# Side-chain replacements in a minibinder against acyloxyacyl hydrolase

A glutamate stood out among the largely nonpolar strand residues of this site on acyloxyacyl hydrolase from *Helicobacter canis*. A 63-residue minibinder lay across it with two helices joined by a loop.

Target sequence: MGIYADFSEKSFADVYALGFYYAQPNTFFRISGRISLELEAFLPIKPPLKRQIIFGAAQDIILPIYKSLYTGIGIGIYIRSNEGDDGRIGSAFTFGERVFAGFYHRLTHKTTIFYECIIKHYSNGNLERPNIGYNYLGLNAGVAF

Starting binder: SENEELFIIMLAAGIIKLIREEENPQDPDVPPEERKGNKKVRKIIIKALIAFLKILLERMEEE

Structure prediction before any mutation:
Amino acid sequence: MGIYADFSEKSFADVYALGFYYAQPNTFFRISGRISLELEAFLPIKPPLKRQIIFGAAQDIILPIYKSLYTGIGIGIYIRSNEGDDGRIGSAFTFGERVFAGFYHRLTHKTTIFYECIIKHYSNGNLERPNIGYNYLGLNAGVAF
Amino acid sequence: SENEELFIIMLAAGIIKLIREEENPQDPDVPPEERKGNKKVRKIIIKALIAFLKILLERMEEE
Repeated sequence: MGIYADFSEKSFADVYALGFYYAQPNTFFRISGRISLELEAFLPIKPPLKRQIIFGAAQDIILPIYKSLYTGIGIGIYIRSNEGDDGRIGSAFTFGERVFAGFYHRLTHKTTIFYECIIKHYSNGNLERPNIGYNYLGLNAGVAF
Repeated sequence: SENEELFIIMLAAGIIKLIREEENPQDPDVPPEERKGNKKVRKIIIKALIAFLKILLERMEEE
């Protein structure tokens, strides 16, 4: 299970995000994976943007780099409390894609902590307009047990 | 397995989605500066997704 906070860079969007993730490990072709249920709050800096909640599920694939350092990607599907009046994504649903790098520290044989730097993108594939999307650079921290 | 094959299909679809969004004017009202920044972020993600797709396909063939 992991808990982390995301936010968008000011050059892309004027919104911060805080997220809570429940995740379980899985395996794809002997490569480590992670499936998660995700809940994020979008916290706009400037009016007229409104706060919103995004909920969804994602699947990550994780590769080791060196010792406890790893990298990964993930894809997911999400539904928002906003039905398309935020000027960025014209639908309640959205796809999400991400790339991340992190490291872990094993505390016990069942407990591991981890930290990640992550780039996330949300967009609806041009199924509805507008589709400017959201781009986030964020930090993630959590515990797996 | 079916789950592994499904993920590969979904990953490929996600890559195609991002490429199509990059190639087409998605939002003609977007300021040029914001469009440039969005393009850079999308390219980074696309490259990473493609790299991982290649790795997964290689592992699938080892079965």

All structures and changes in binding were computed by a prediction model, and none was measured. Each mutant was compared with the baseline, the best design up to that point.

## 1. G37F

Binder Gly37, in helix 2, only grazed target Phe12. The mutant was a better predicted binder and became the baseline. The new ring packed against target Phe12 and Asn135, probably covering surface that glycine could not reach.

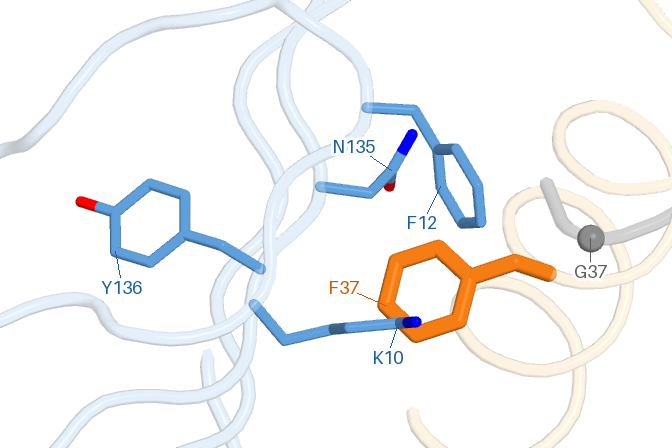
G37F near target Phe12 and Asn135, with the old residue gray, the new one orange and target residues blue. The close-ups each come from a single predicted structure, whose polar contacts are dashed; only those that persist from model to model count as bonds in the text.

## 2. L49I

Leu49 of helix 2 rested on target Ile73 and Glu97. The predicted effect was neutral, and leucine stayed. Isoleucine only brushed those residues, a loss perhaps offset by new packing from binder Leu11 and Leu56.

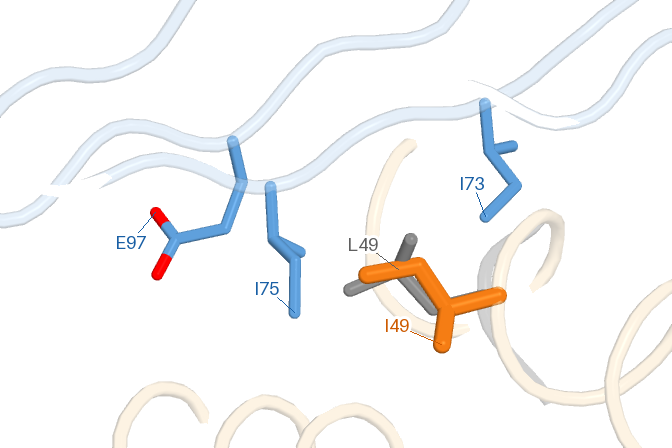
L49I beside target Ile73, Ile75 and Glu97.

## 3. V41Q

Val41 of helix 2 lay against target Ile119 and Asn135. The mutant was inferior by the score. Glutamine kept that packing and added hydrogen bonds to the target backbone at Lys120 and Tyr136, which may not have repaid the cost of burying an amide.

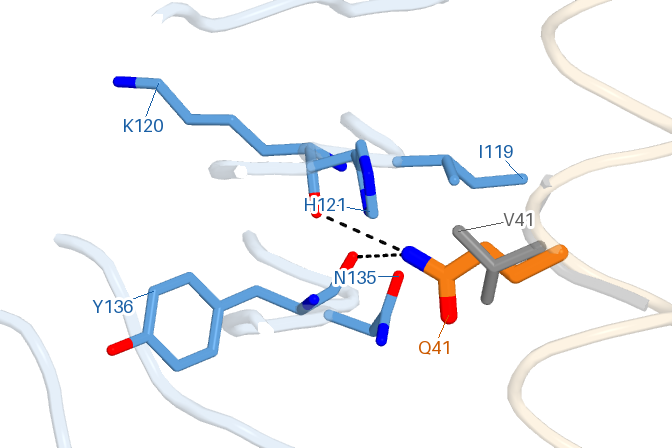
V41Q with target Ile119, Lys120, Asn135 and Tyr136.

## 4. F7V and L18N

In helix 1, Phe7 covered target Phe28, Gln59, Ile61 and Ile75, while Leu18 touched target Glu97 and His121. The predicted effect was negative. The binder shifted, its Val7 made no lasting contact, and its Asn18 met target Gly125. Shrinking both nonpolar contacts may have unseated the helix.

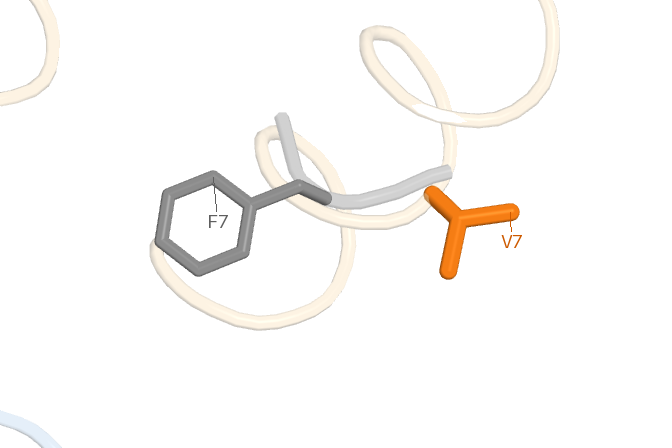
F7V, with the old binder laid onto the new pose and no target residue near enough to draw.

## 5. E21L and V30Y

Glu21 of helix 1 hydrogen-bonded to target His121, Ser123, Asn131 and the Gly125 backbone. Val30, in the binder's loop, touched target Ile132. This pair made a poorer predicted binder. Leucine could not form those bonds and tyrosine found no stable contact, so either loss could have been responsible.

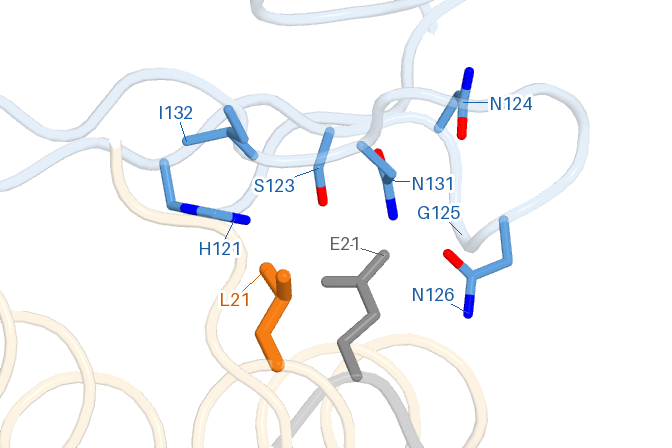
E21L facing target His121, Ser123, Gly125 and Asn131.

## 6. L18H and F37Y

Binder Leu18 contacted target Glu97 and His121, and binder Phe37 contacted target Phe12 and Asn135. By the score, the mutant was inferior. Both new rings kept those partners, and histidine added a hydrogen bond to Glu97. These local contacts did not explain the decline, though binder Glu4 and Phe7 lost contacts farther away.

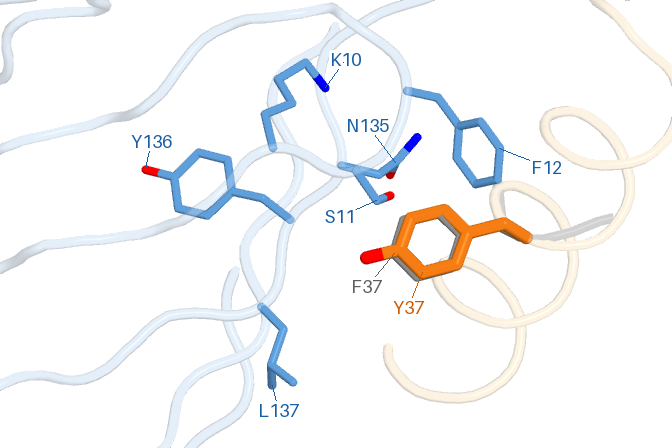
F37Y beside target Ser11, Phe12 and Asn135.

## 7. F7W and E21H

Binder Phe7 occupied the target's patch around Ile61, and binder Glu21 held the hydrogen bonds around target Ser123. The predicted effect was strongly negative. Tryptophan lost target Ile61 and Ile75, while histidine bonded only to the target's Asn131 backbone. Both may have fitted poorly.

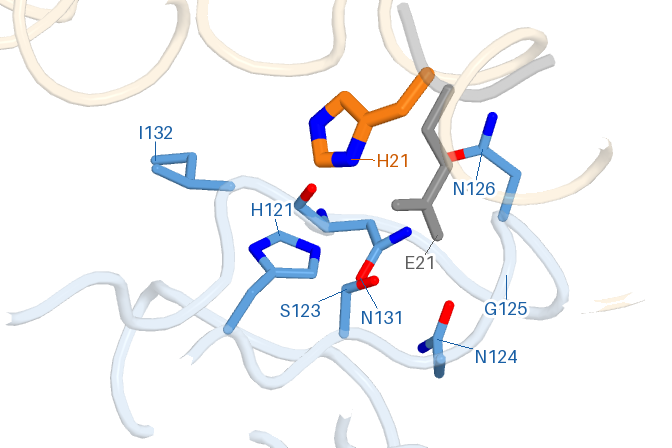
E21H among target His121, Ser123 and Asn131.

## 8. F52Y and M60K

In helix 2, Phe52 sat on target Ile61, Leu63, Thr71, Gly72 and Ile73, and Met60 on target Phe29. The mutant was superior by the score, and both replacements entered the baseline. Tyrosine kept most of the packing and hydrogen-bonded to target Thr71 and the backbones of Thr71 and Gly72, while lysine still touched Phe29. The hydroxyl was a plausible cause, but was not tested alone.

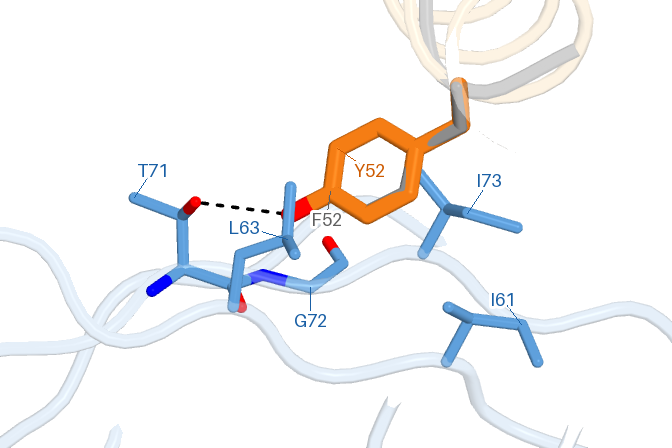
F52Y with target Ile61, Leu63, Thr71, Gly72 and Ile73.

## 9. E21N and Y52H

Binder Glu21 and Tyr52 made hydrogen bonds around target Ser123 and Thr71, respectively. Replacing both gave a much poorer predicted binder. Asparagine bonded only to the target's Ile132 backbone, and histidine retained only packing with target Leu63 and Ile73. The shorter side chains probably could not reach the former bonding partners.

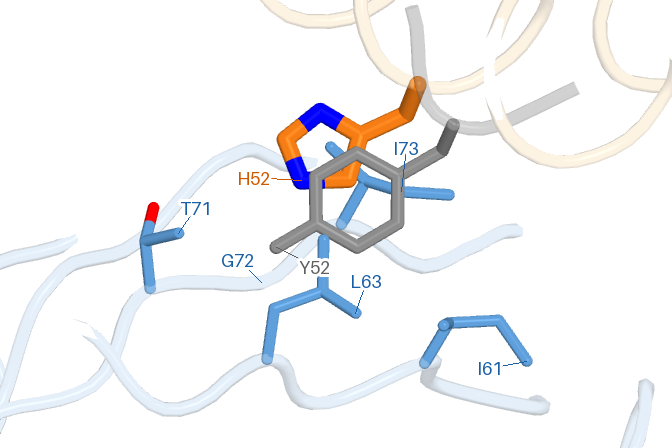
Y52H near target Leu63, Thr71 and Ile73.

## 10. K60R

Binder Lys60 leaned on target Phe29. The score hardly moved, and lysine was kept. Arginine made the same contact, suggesting that either long side chain could lie against the ring.

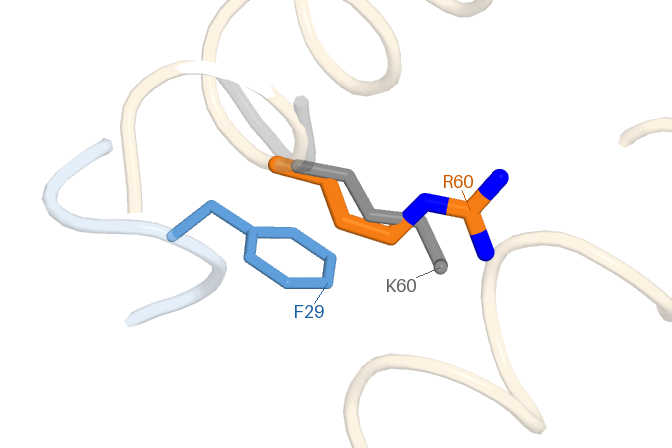
K60R beside target Phe29.

## 11. E4W and L11V

In helix 1, Glu4 packed against target Phe28 and Phe29 and hydrogen-bonded to the latter's backbone, while Leu11 touched target Ile75. The mutant was far inferior by the score. Both positions kept their packing, but the backbone bond vanished, as did contacts from binder Phe7, Ile8 and Leu49. That bond may have helped seat the helix.

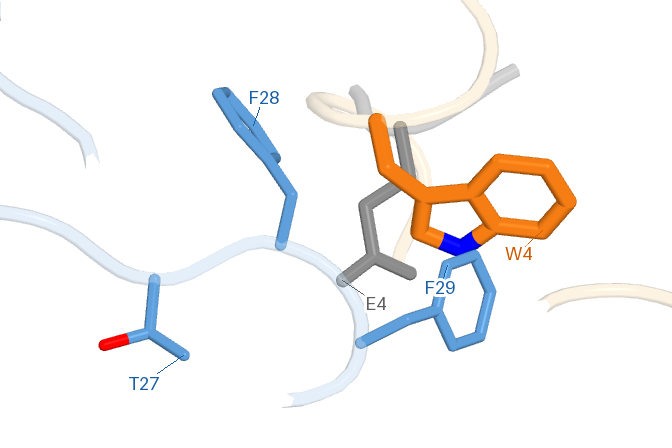
E4W with target Thr27, Phe28 and Phe29.

## 12. I8R and E21L

Ile8 of helix 1 rested on target Phe29, and binder Glu21 bonded to the target's polar cluster around Ser123. The predicted effect was large and negative. The binder could not be placed reliably, so no contacts were available to explain the result.

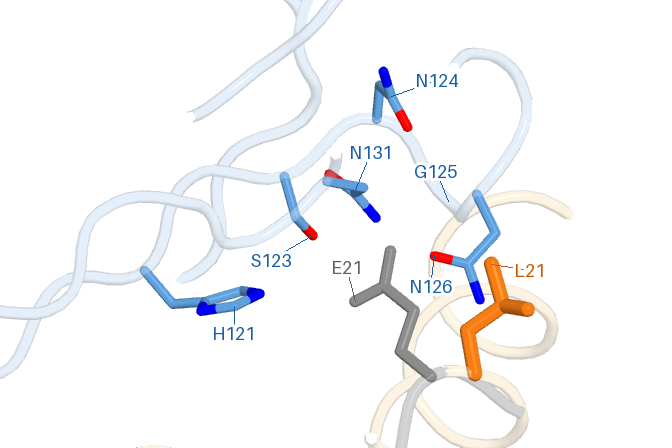
E21L near target Ser123 and Asn131, with the mutant laid onto the earlier design's pose.

## 13. F7I and K17I

Binder Phe7 lay on the target's Ile61 patch. Lys17, also in helix 1, formed a salt bridge with target Glu97, bonded to Ser123 and touched Phe95 and Gly125. Predicted binding was about the same, so the baseline stood. Binder Ile7 kept only target Phe28 and Gln59, and Ile17 only target Phe95. New packing by binder Met10 and Leu11 may have compensated.

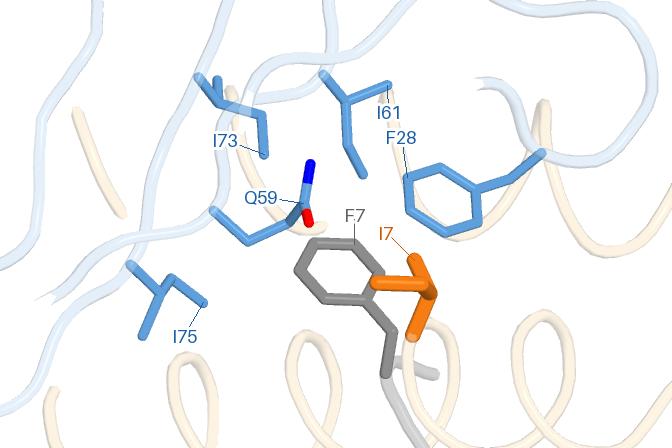
F7I with target Phe28, Gln59, Ile61 and Ile75.

## 14. L11V

Binder Leu11, which touched target Ile75, was now replaced alone. The predicted effect was negligible, and leucine remained. Valine still reached Ile75. This pointed to E4W, alone or in combination with L11V, as the source of the decline in mutant 11.

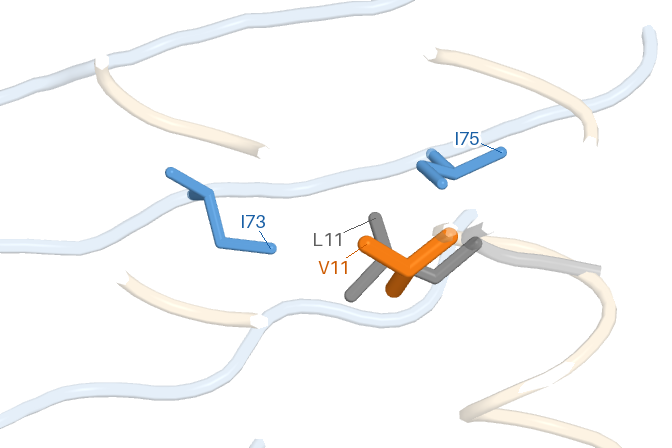
L11V beside target Ile73 and Ile75.

## 15. E63Q

The binder's terminal Glu63 formed a salt bridge with target Arg30. The mutant was level by the score and was not kept. Glutamine rested on target Phe29 instead, suggesting that a salt bridge at the chain end contributed little.

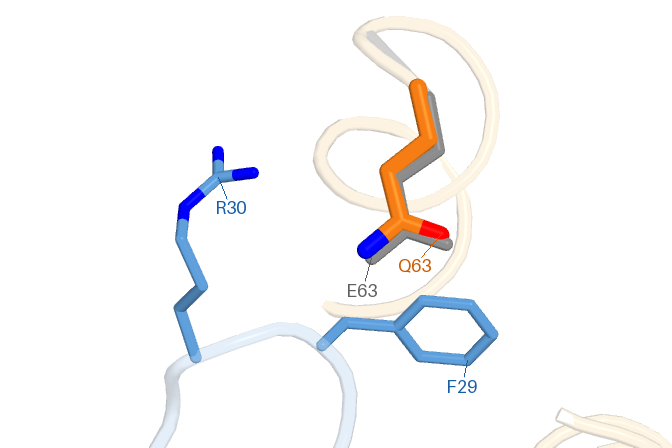
E63Q near target Phe29 and Arg30.

## 16. E34I and L56I

In helix 2, Glu34 touched target Phe12 and formed a salt bridge with Arg88, while Leu56 skimmed target Phe28, Phe29 and Ile31. A much poorer predicted binder resulted. Binder Ile56 packed against Phe29, but Ile34 lost the salt bridge, and binder Glu33 and Phe37 left target Phe12. Disruption around Phe12 was a plausible cause, though neither replacement was isolated.

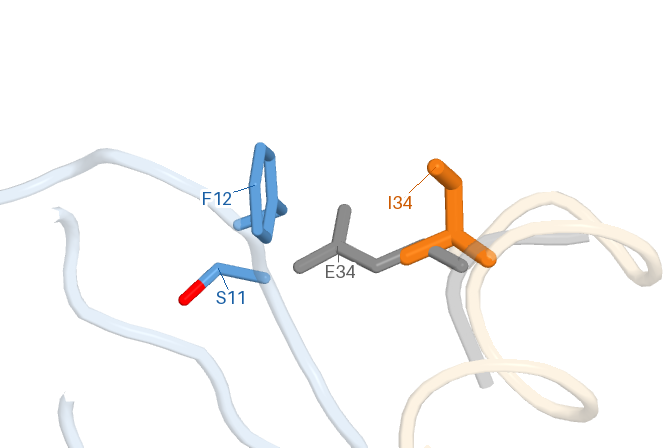
E34I near target Ser11 and Phe12, with the old binder laid onto the new pose.

## 17. K17H and I45F

Binder Lys17 paired with target Glu97, and Ile45 of helix 2 sat on target Glu97, Val99, Ile119 and His121. The predicted effect was sharply negative. Histidine exchanged the salt bridge for a hydrogen bond. Phenylalanine additionally reached target Arg98 and Lys120, but binder Leu18, Phe37 and Arg42 lost contacts, so the ring may have crowded the interface.

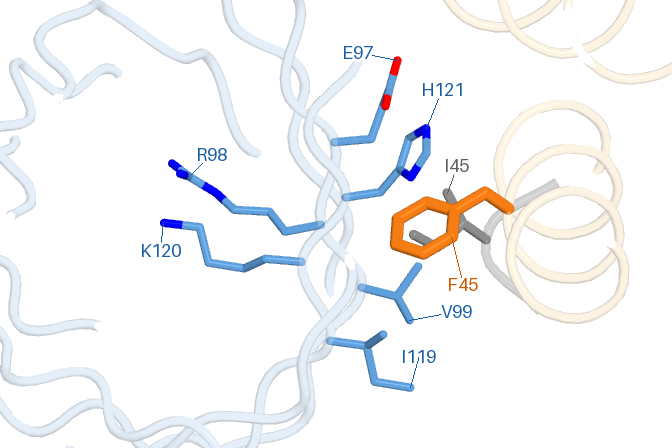
I45F over target Glu97, Val99, Ile119 and His121.

## 18. F7L and G14H

Binder Phe7 covered the target's Ile61 patch, whereas Gly14, farther along helix 1, had no consistent contact. This mutant was a better predicted binder and became the baseline. Leucine kept target Phe28 and Ile61. Histidine packed against target Ile75, Phe95 and Glu97 and hydrogen-bonded to Glu97. Filling that gap probably helped, although the two effects were not separated.

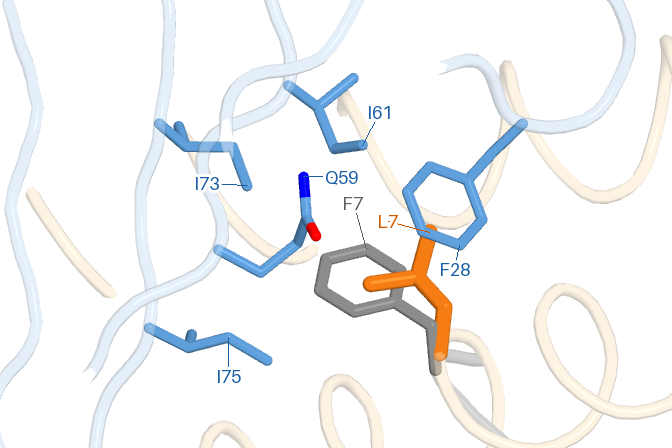
F7L with target Phe28, Gln59, Ile61 and Ile75.

## 19. E4Y and E21L

Binder Glu4 bonded to the target's Phe29 backbone, and binder Glu21 to target Ser123, Asn131 and the Gly125 backbone. The mutant proved inferior by the score. Tyrosine only packed against Phe29, and leucine made glancing contacts. Lost hydrogen bonds at either position could have accounted for the decline.

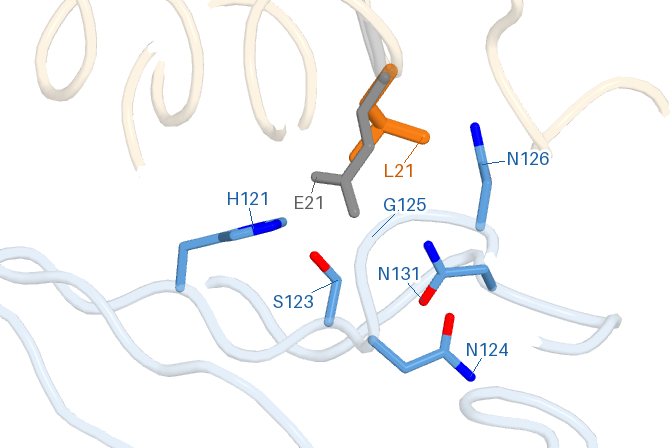
E21L facing target His121, Ser123, Asn126 and Asn131.

## The final design and what the target wanted

Mutant 18 was the best overall. Carrying F7L, G14H, G37F, F52Y and M60K, it was a far better predicted binder than the start, with a confidently modelled interface.

Final binder: SENEELLIIMLAAHIIKLIREEENPQDPDVPPEERKFNKKVRKIIIKALIAYLKILLERKEEE

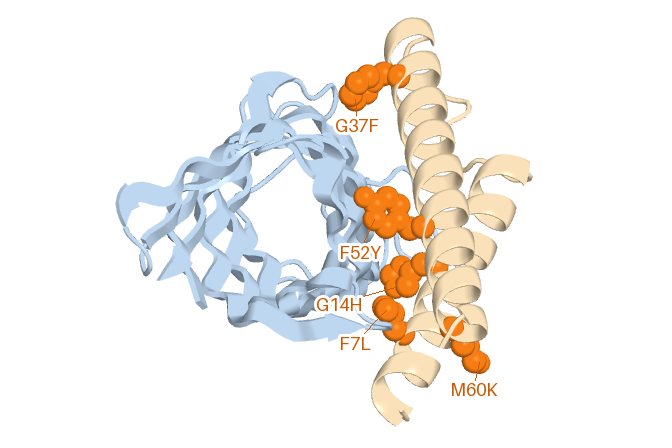
The final complex, with the target pale blue, the binder pale orange and side chains that differ from the start as orange spheres.

The predictions favored nonpolar packing across the target's strands, supplied by binder Leu7, Leu11, Val41, Ile45 and Leu49. They also favored rings where glycine had left room: binder Phe37 against target Phe12, the only gain isolated to one replacement, and probably binder His14 against target Glu97. Binder Tyr52 appeared to suit its patch by combining packing with hydrogen bonds to target Thr71 and Gly72.

Around this core, the predictions favored keeping binder Glu4 at the target's Phe29 backbone, Glu21 at target Ser123 and Asn131, and Glu34 at target Arg88, although that evidence came from paired replacements. Conservative changes at binder positions 11, 49, 60 and 63 were tolerated. The designs to avoid, by these predictions, traded those glutamates for nonpolar, aromatic or shorter side chains, put glutamine at binder position 41, or combined a bulky ring at 45 with histidine at 17.